Side-chain changes in a nanobody directed at a bacterial BLUF domain

The surface covered by the nanobody is formed by a helix of the target, the loop that follows it and an adjoining strand, with a separate, acidic segment nearby. The target is a bacterial BLUF domain-containing protein. All structures and binding effects described here come from computation, and none has been measured.

Target sequence: MNPVTIIYASSAVTRMTDHQLADILRVSVKNNQRDNITGILVYKEGNFMQVLEGDEDMVGKTHAKILADPRHKGVITLIRKPIKNRVFNTWAMGFKNADKLSIDEKKHCSDFLDRPLTDDKYVKDPSIAIRLLLTFNNSIR

Starting nanobody: QVQLVESGGGLVQAGGSLRLSCAASGSIEGAEGVGWYRQAPGKQRELVAAINSYGYIVYADSVKGRFTLSRDNAKNTVYLQMNSLKPEDTAVYYCNVKSSRDYWGQGTQVTVSS

The two are predicted to dock like this:
Amino acid sequence: MNPVTIIYASSAVTRMTDHQLADILRVSVKNNQRDNITGILVYKEGNFMQVLEGDEDMVGKTHAKILADPRHKGVITLIRKPIKNRVFNTWAMGFKNADKLSIDEKKHCSDFLDRPLTDDKYVKDPSIAIRLLLTFNNSIR
Amino acid sequence: QVQLVESGGGLVQAGGSLRLSCAASGSIEGAEGVGWYRQAPGKQRELVAAINSYGYIVYADSVKGRFTLSRDNAKNTVYLQMNSLKPEDTAVYYCNVKSSRDYWGQGTQVTVSS
């Protein structure tokens, strides 16, 4: 087993309804449980950011399927690196809709609310994406 | 900026083979993935096969074991070897390159007669 983490950002082809997001999450949870993949998915104003962790071959194959998914476009990998231990290991696929944060959640996530998930800052400094995902991961609890 | 030219389509009898090629006119360095989609009359465009920048390939269930995706990075070319063709494989086949933008070819017709 060669554990890896992958973080990417993308844009939905059309704005997503709650029902469409729930369908994506349901399928992702089922597939990730089967493949021993964990991570979280964040949605904000038509854009996605996602982290996946697991065995290199399984994550690589899952990324190929995600890349081919017609519901989004403009996929850009921000991070892909080997890891010793998973960081995002609570869920097969945790989910946060950043358009629908509670008042308490907004206090903890405020640094990330004013820019799109596809902002160039994440390409220029991918560590910012790690911080975003950690902040949302902790807020899901 | 990136032009994609498909070739290798045509008419073939069921059970036959075709090899599709997709040549990219410009650099696809940094592309997240490349692959093939198809669209039959009256149907939505569907994935056939794609390879990501890490070398992992996904195939549609309907083509697994019959089609093989490969690429030649030195030539910026992607190939689809299609064996054991069925009438259900009849479609226009499109090359696709995924990066910060998605690029599509104009398509090549594949017709499989019974």

Residues are numbered sequentially along each chain, without an antibody numbering scheme. Each round modifies the baseline, the best design up to that point, and is compared with it.

Round 1 introduces E32Y in the binder's CDR1. The glutamate packs against target L67, V75, I76 and T77, and hydrogen bonds to T77, including its backbone. The change is predicted to be severely damaging and is discarded. No reliable bound arrangement emerges, perhaps because a bulky ring cannot reproduce the carboxylate's bonds to the strand.

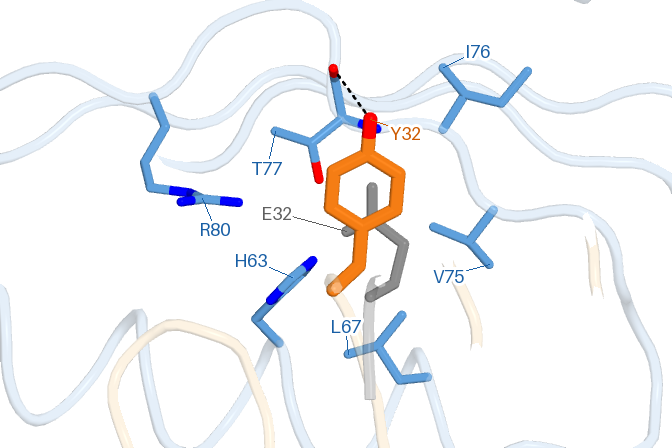
E32Y near target L67, V75, I76 and T77, with the old side chain in gray, the new one in orange and target residues in blue. Dashes in these pictures mark polar contacts in a single prediction; the text counts only contacts that most of the models share.

In round 2, N52M replaces a CDR2 asparagine that hydrogen bonds to target H63 and the G60 backbone and rests on A64. The computed effect is neutral, so the baseline stands. Methionine packs against target H63, A64 and L67, while binder Y37 and L47 lose their hold on target A68. New packing by this flexible side chain may offset the lost interactions.

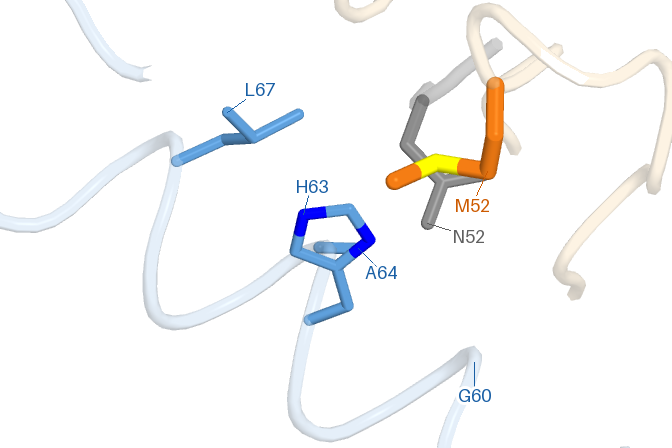
N52M beside target G60, H63, A64 and L67.

Round 3 makes S100R in CDR3, where the serine only grazes target G74 and I76. This is computed to be favorable and becomes the baseline. Arginine forms a salt bridge with target D120 and a hydrogen bond to the T118 backbone. Its length and positive charge probably bring the acidic segment within reach.

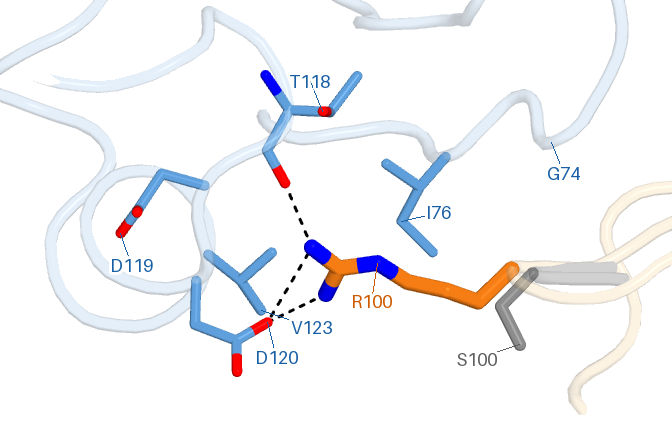
S100R with target G74, I76, T118 and D120.

Round 4 combines Y56R/S99T/R100E. In CDR2, Y56 hydrogen bonds to target D57 and lies against D57, G60 and K61; in CDR3, S99 brushes G74 and V75, and R100 holds T118 and D120. The combination is predicted to be highly damaging and is dropped. The model cannot place the binder with confidence. Repulsion between E100 and target D120 is plausible, although the three effects cannot be separated.

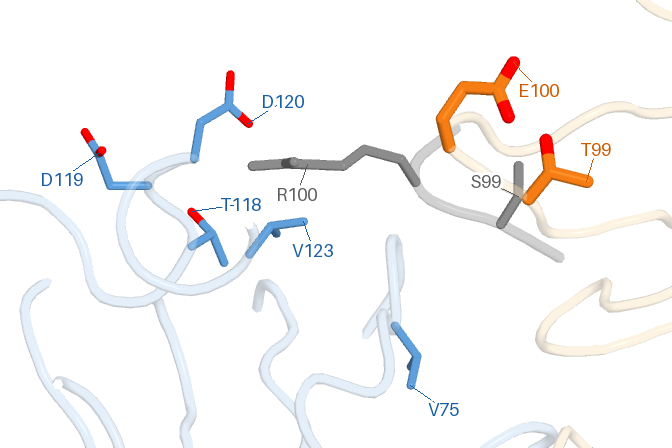
R100E and S99T, laid onto the baseline pose, near target V75, T118 and D120.

Round 5 tests G33L, at a CDR1 glycine in marginal contact with target L67. The substitution is predicted to be advantageous and is carried forward. Leucine packs against target A64, L67 and A68, apparently covering a nonpolar patch that glycine leaves open. Binder E32 gives up its contact with L67, while S99 gains a backbone hydrogen bond with target V75.

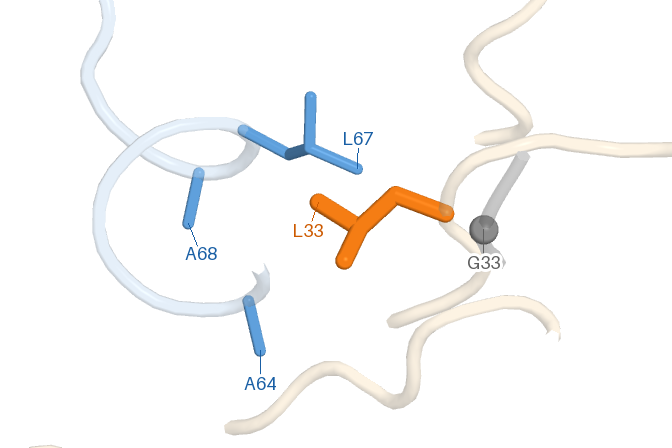
G33L facing target A64, L67 and A68.

Round 6 applies E29A/S53K/D102S, one change in each CDR. Neither E29 nor S53 contacts the target consistently, and D102 lies at the fringe of target K73 and G74. Together they are computed to be favorable, and all three enter the baseline. A29 remains free and K53 only skims target T77, but S102 packs on target K73 and pairs with its backbone. Binder K98 now bonds to the backbone of target L67 and D69, and R100 pairs backbone to backbone with V75. CDR3 may be better seated, but no single change can be credited.

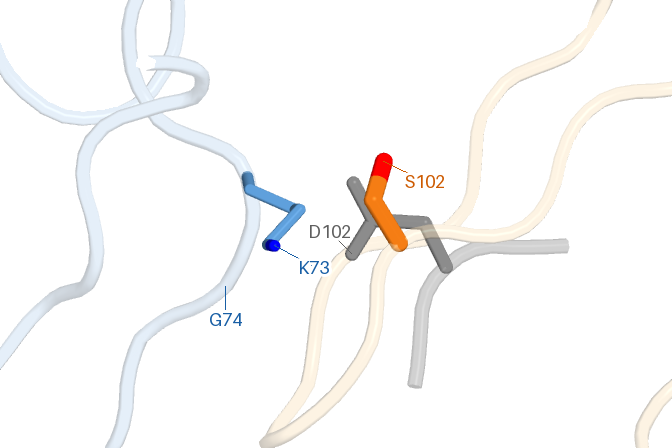
D102S next to target K73 and G74.

Round 7 brings Y54W to CDR2, where the tyrosine now packs against target I6, H63 and R80. Tryptophan is predicted to be tolerated, without a clear gain, and tyrosine stays. The larger ring keeps those contacts and adds T77, while binder K98 loses its bond to target D69. Either aromatic residue seems able to cover this patch.

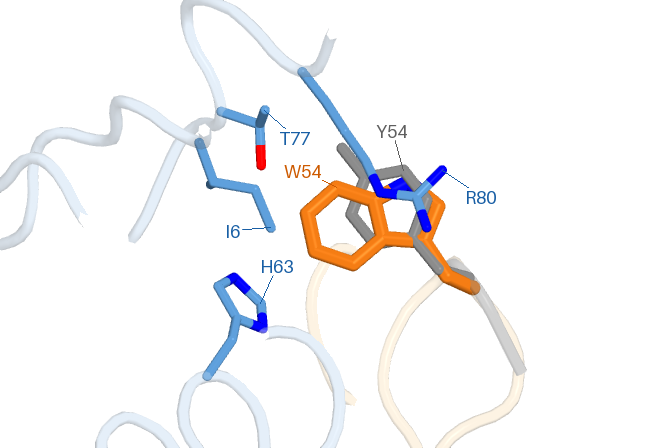
Y54W among target I6, H63, T77 and R80.

In round 8, Y56R is made alone, replacing the ring that lies along target D57, G60 and K61 and hydrogen bonds to D57. The result is computed to be unfavorable, and the baseline is retained. Arginine forms a salt bridge with D57 and still packs on G60 and K61. An exposed ion pair may be worth less than a flat ring against the helix, particularly beside the positive K61.

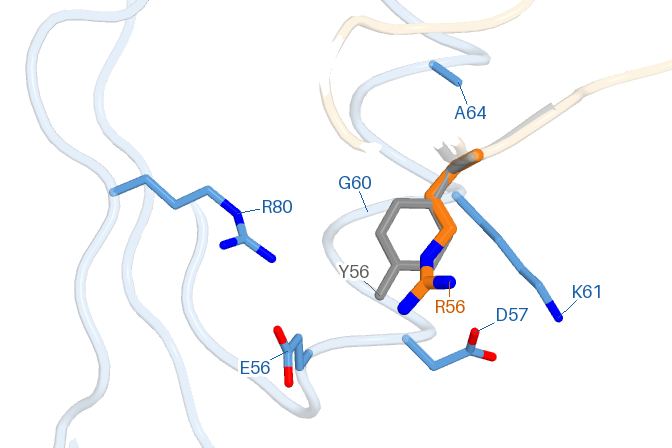
Y56R alongside target D57, G60 and K61.

Round 9 examines Y54R, exchanging the tyrosine that covers target I6, H63 and R80. This is predicted to be damaging and is not kept. Arginine reaches target E56 to make a salt bridge, but it leaves I6 and H63 and lies against the like-charged R80. Lost packing and repulsion probably outweigh the new ion pair.

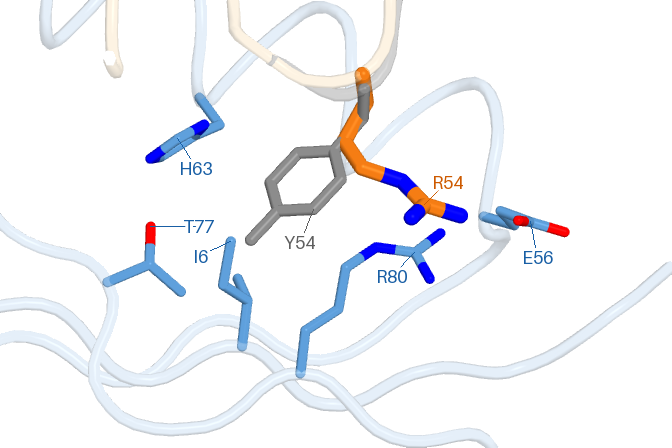
Y54R with target I6, E56, H63 and R80.

Round 10 joins Y54G/Y56V/R100K. The two tyrosines cover target I6, H63 and R80 and the helix from D57 to K61, while R100 engages V75, I76, T118 and D120. Computed to be strongly unfavorable, the set is rejected. G54 makes no lasting contact, V56 loses D57, and binder N52 loses its hydrogen bonds. K100 retains I76 and the D120 salt bridge but releases V75 and T118. The thinning of the CDR2 contacts is a likely cause, though the lysine may contribute.

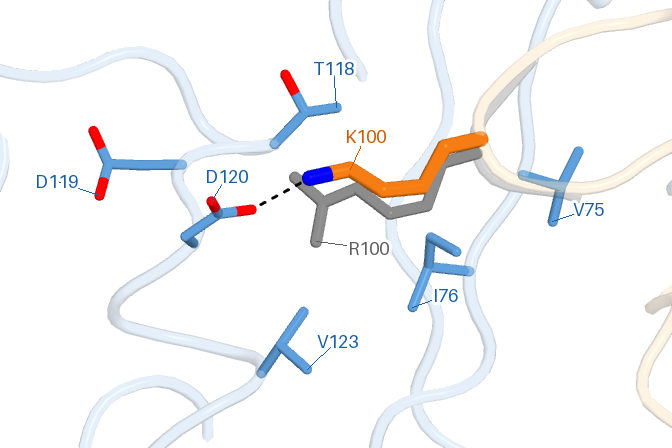
R100K near target V75, I76, T118 and D120.

Round 11 makes S102D, restoring aspartate where serine packs on target K73 and pairs with its backbone. Predicted binding is essentially unchanged, and serine remains. Aspartate still packs on K73 and bonds to the G74 backbone, although binder K98 and R100 lose the backbone bonds gained in round 6. Neither serine nor those bonds therefore seem sufficient to explain that round's gain, which the contacts leave unresolved.

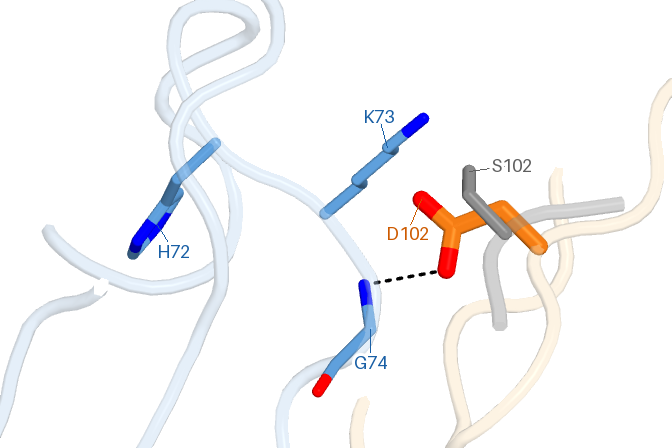
S102D beside target H72, K73 and G74.

Round 12 introduces N52L, at the asparagine that bonds to target H63 and the G60 backbone and packs on H63 and A64. The prediction is that this is very damaging, so asparagine stays. No dependable complex is obtained. Since methionine is tolerated in round 2, lost polarity alone is an unlikely explanation. Branched leucine may fit the helix poorly, or binder L33, absent in that round, may now limit the space.

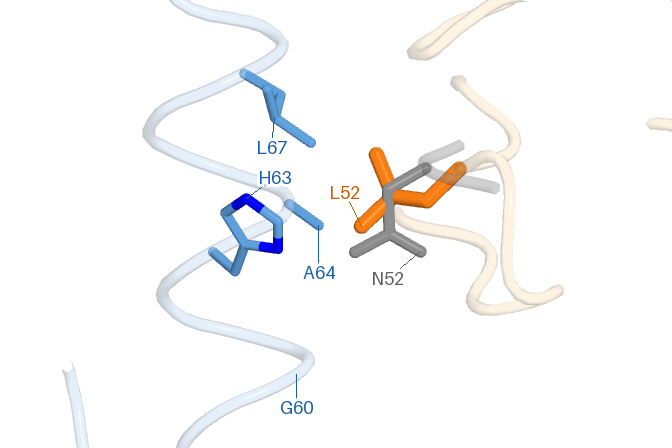
N52L with target G60, H63, A64 and L67.

Round 13 tests E32R/Y54Q/V58Y. E32 lies along target V75 to T77 and bonds to T77, Y54 covers I6, H63 and R80, and V58 in CDR2 rests on A64 and K65. The trio is computed to be highly unfavorable and is set aside. R32 bonds only to the V75 backbone, Q54 keeps only R80, and Y58 only K65. Binder K98 also loses its bonds to the target backbone. Weaker contact with both strand and helix probably accounts for the decline, with no one change isolated.

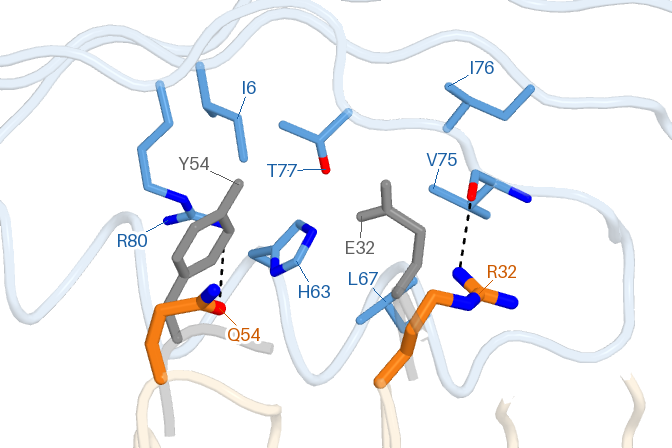
E32R and Y54Q near target I6, H63, V75, T77 and R80.

In round 14, S99R alters a CDR3 residue whose backbone hydrogen bonds to that of target V75. The change is predicted to be tolerated but offers no clear benefit, leaving the baseline in place. Arginine preserves the bond and adds no contact of its own, presumably because this position binds through its main chain.

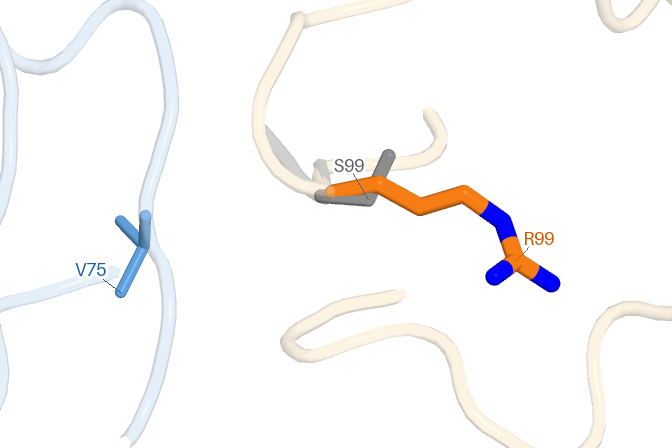
S99R opposite target V75.

Round 15 makes A50L in CDR2, where alanine lies just within reach of target A68. This proves strongly unfavorable in the computation and is not adopted. Leucine packs on A68, but binder L33 shifts from A68 to A64, Y54 leaves target H63, and K98 loses its bond to the L67 backbone. The added bulk seems to displace neighbors from an already occupied part of the helix.

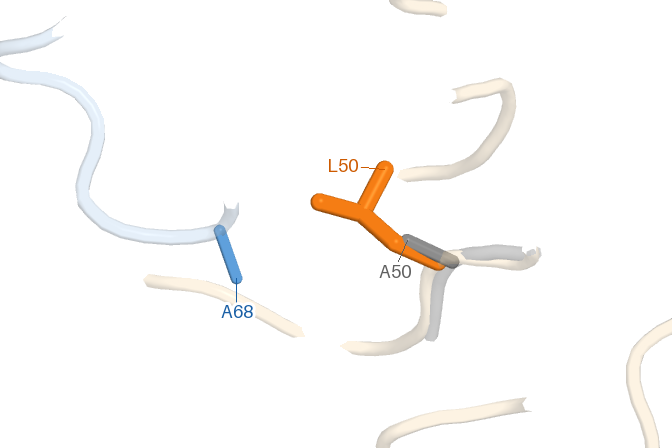
A50L facing target A68.

Round 16 combines E32N/L33I/S99V. E32 packs along target V75 to T77 and bonds to T77, L33 covers L67 and A68, and S99 pairs with the V75 backbone. The predicted damage is large, and the baseline holds. I33 and V99 preserve their predecessors' contacts, with I33 adding A64. N32 bonds to T77 and the V75 backbone but loses I76 and the T77 backbone, and binder R100 loses its pairing with V75. The shorter, neutral residue at 32 is a reasonable suspect, although the two β-branched replacements may also disturb their loops.

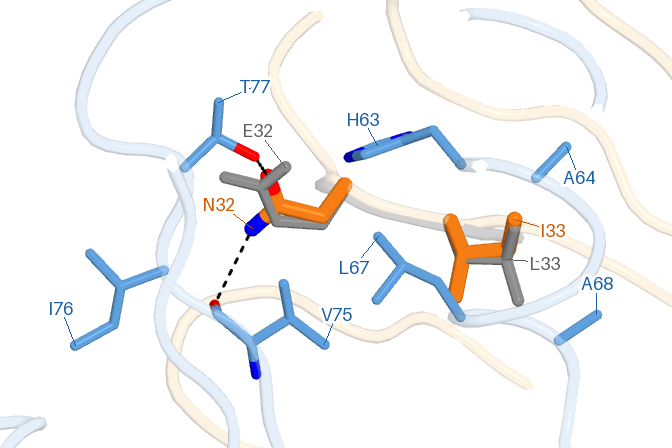
E32N and L33I with target A64, L67, A68, V75, I76 and T77.

The best design overall is that of round 6, carrying E29A/G33L/S53K/S100R/D102S. Its interface is modelled with confidence, and it is predicted to bind far better than the starting nanobody.

Final nanobody: QVQLVESGGGLVQAGGSLRLSCAASGSIAGAELVGWYRQAPGKQRELVAAINKYGYIVYADSVKGRFTLSRDNAKNTVYLQMNSLKPEDTAVYYCNVKSRRSYWGQGTQVTVSS

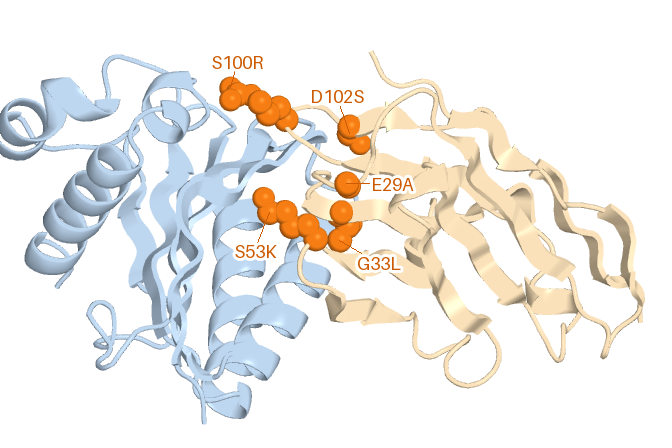
The final complex, with the target in pale blue, the binder in pale orange and side chains that differ from the start as orange spheres.

The predictions favor a binder that packs closely on the helix, follows the strand and reaches the acidic segment. The clearest gains come from positions that initially make little contact: leucine at binder 33 covers the nonpolar target L67 and A68, and arginine at 100 reaches D120 and the T118 backbone. Glutamate is preferred at 32 for its bonds to target T77, though only tyrosine is tested alone against it. In CDR2, the favored residues are an aromatic at 54 over target I6, H63 and R80, tyrosine at 56 along D57 to K61, and asparagine at 52, where methionine is tolerated on the starting design. Binder 99 and 102 appear more permissive, since their hydrogen bonds are to the target backbone and need no particular side chain.

The predictions argue against tyrosine at 32, leucine at 52 and added bulk at 50, and a negative charge at 100 is suspect. They also discourage trading either CDR2 tyrosine for arginine, because on this surface a new salt bridge is not predicted to make up for the loss of a well-packed ring.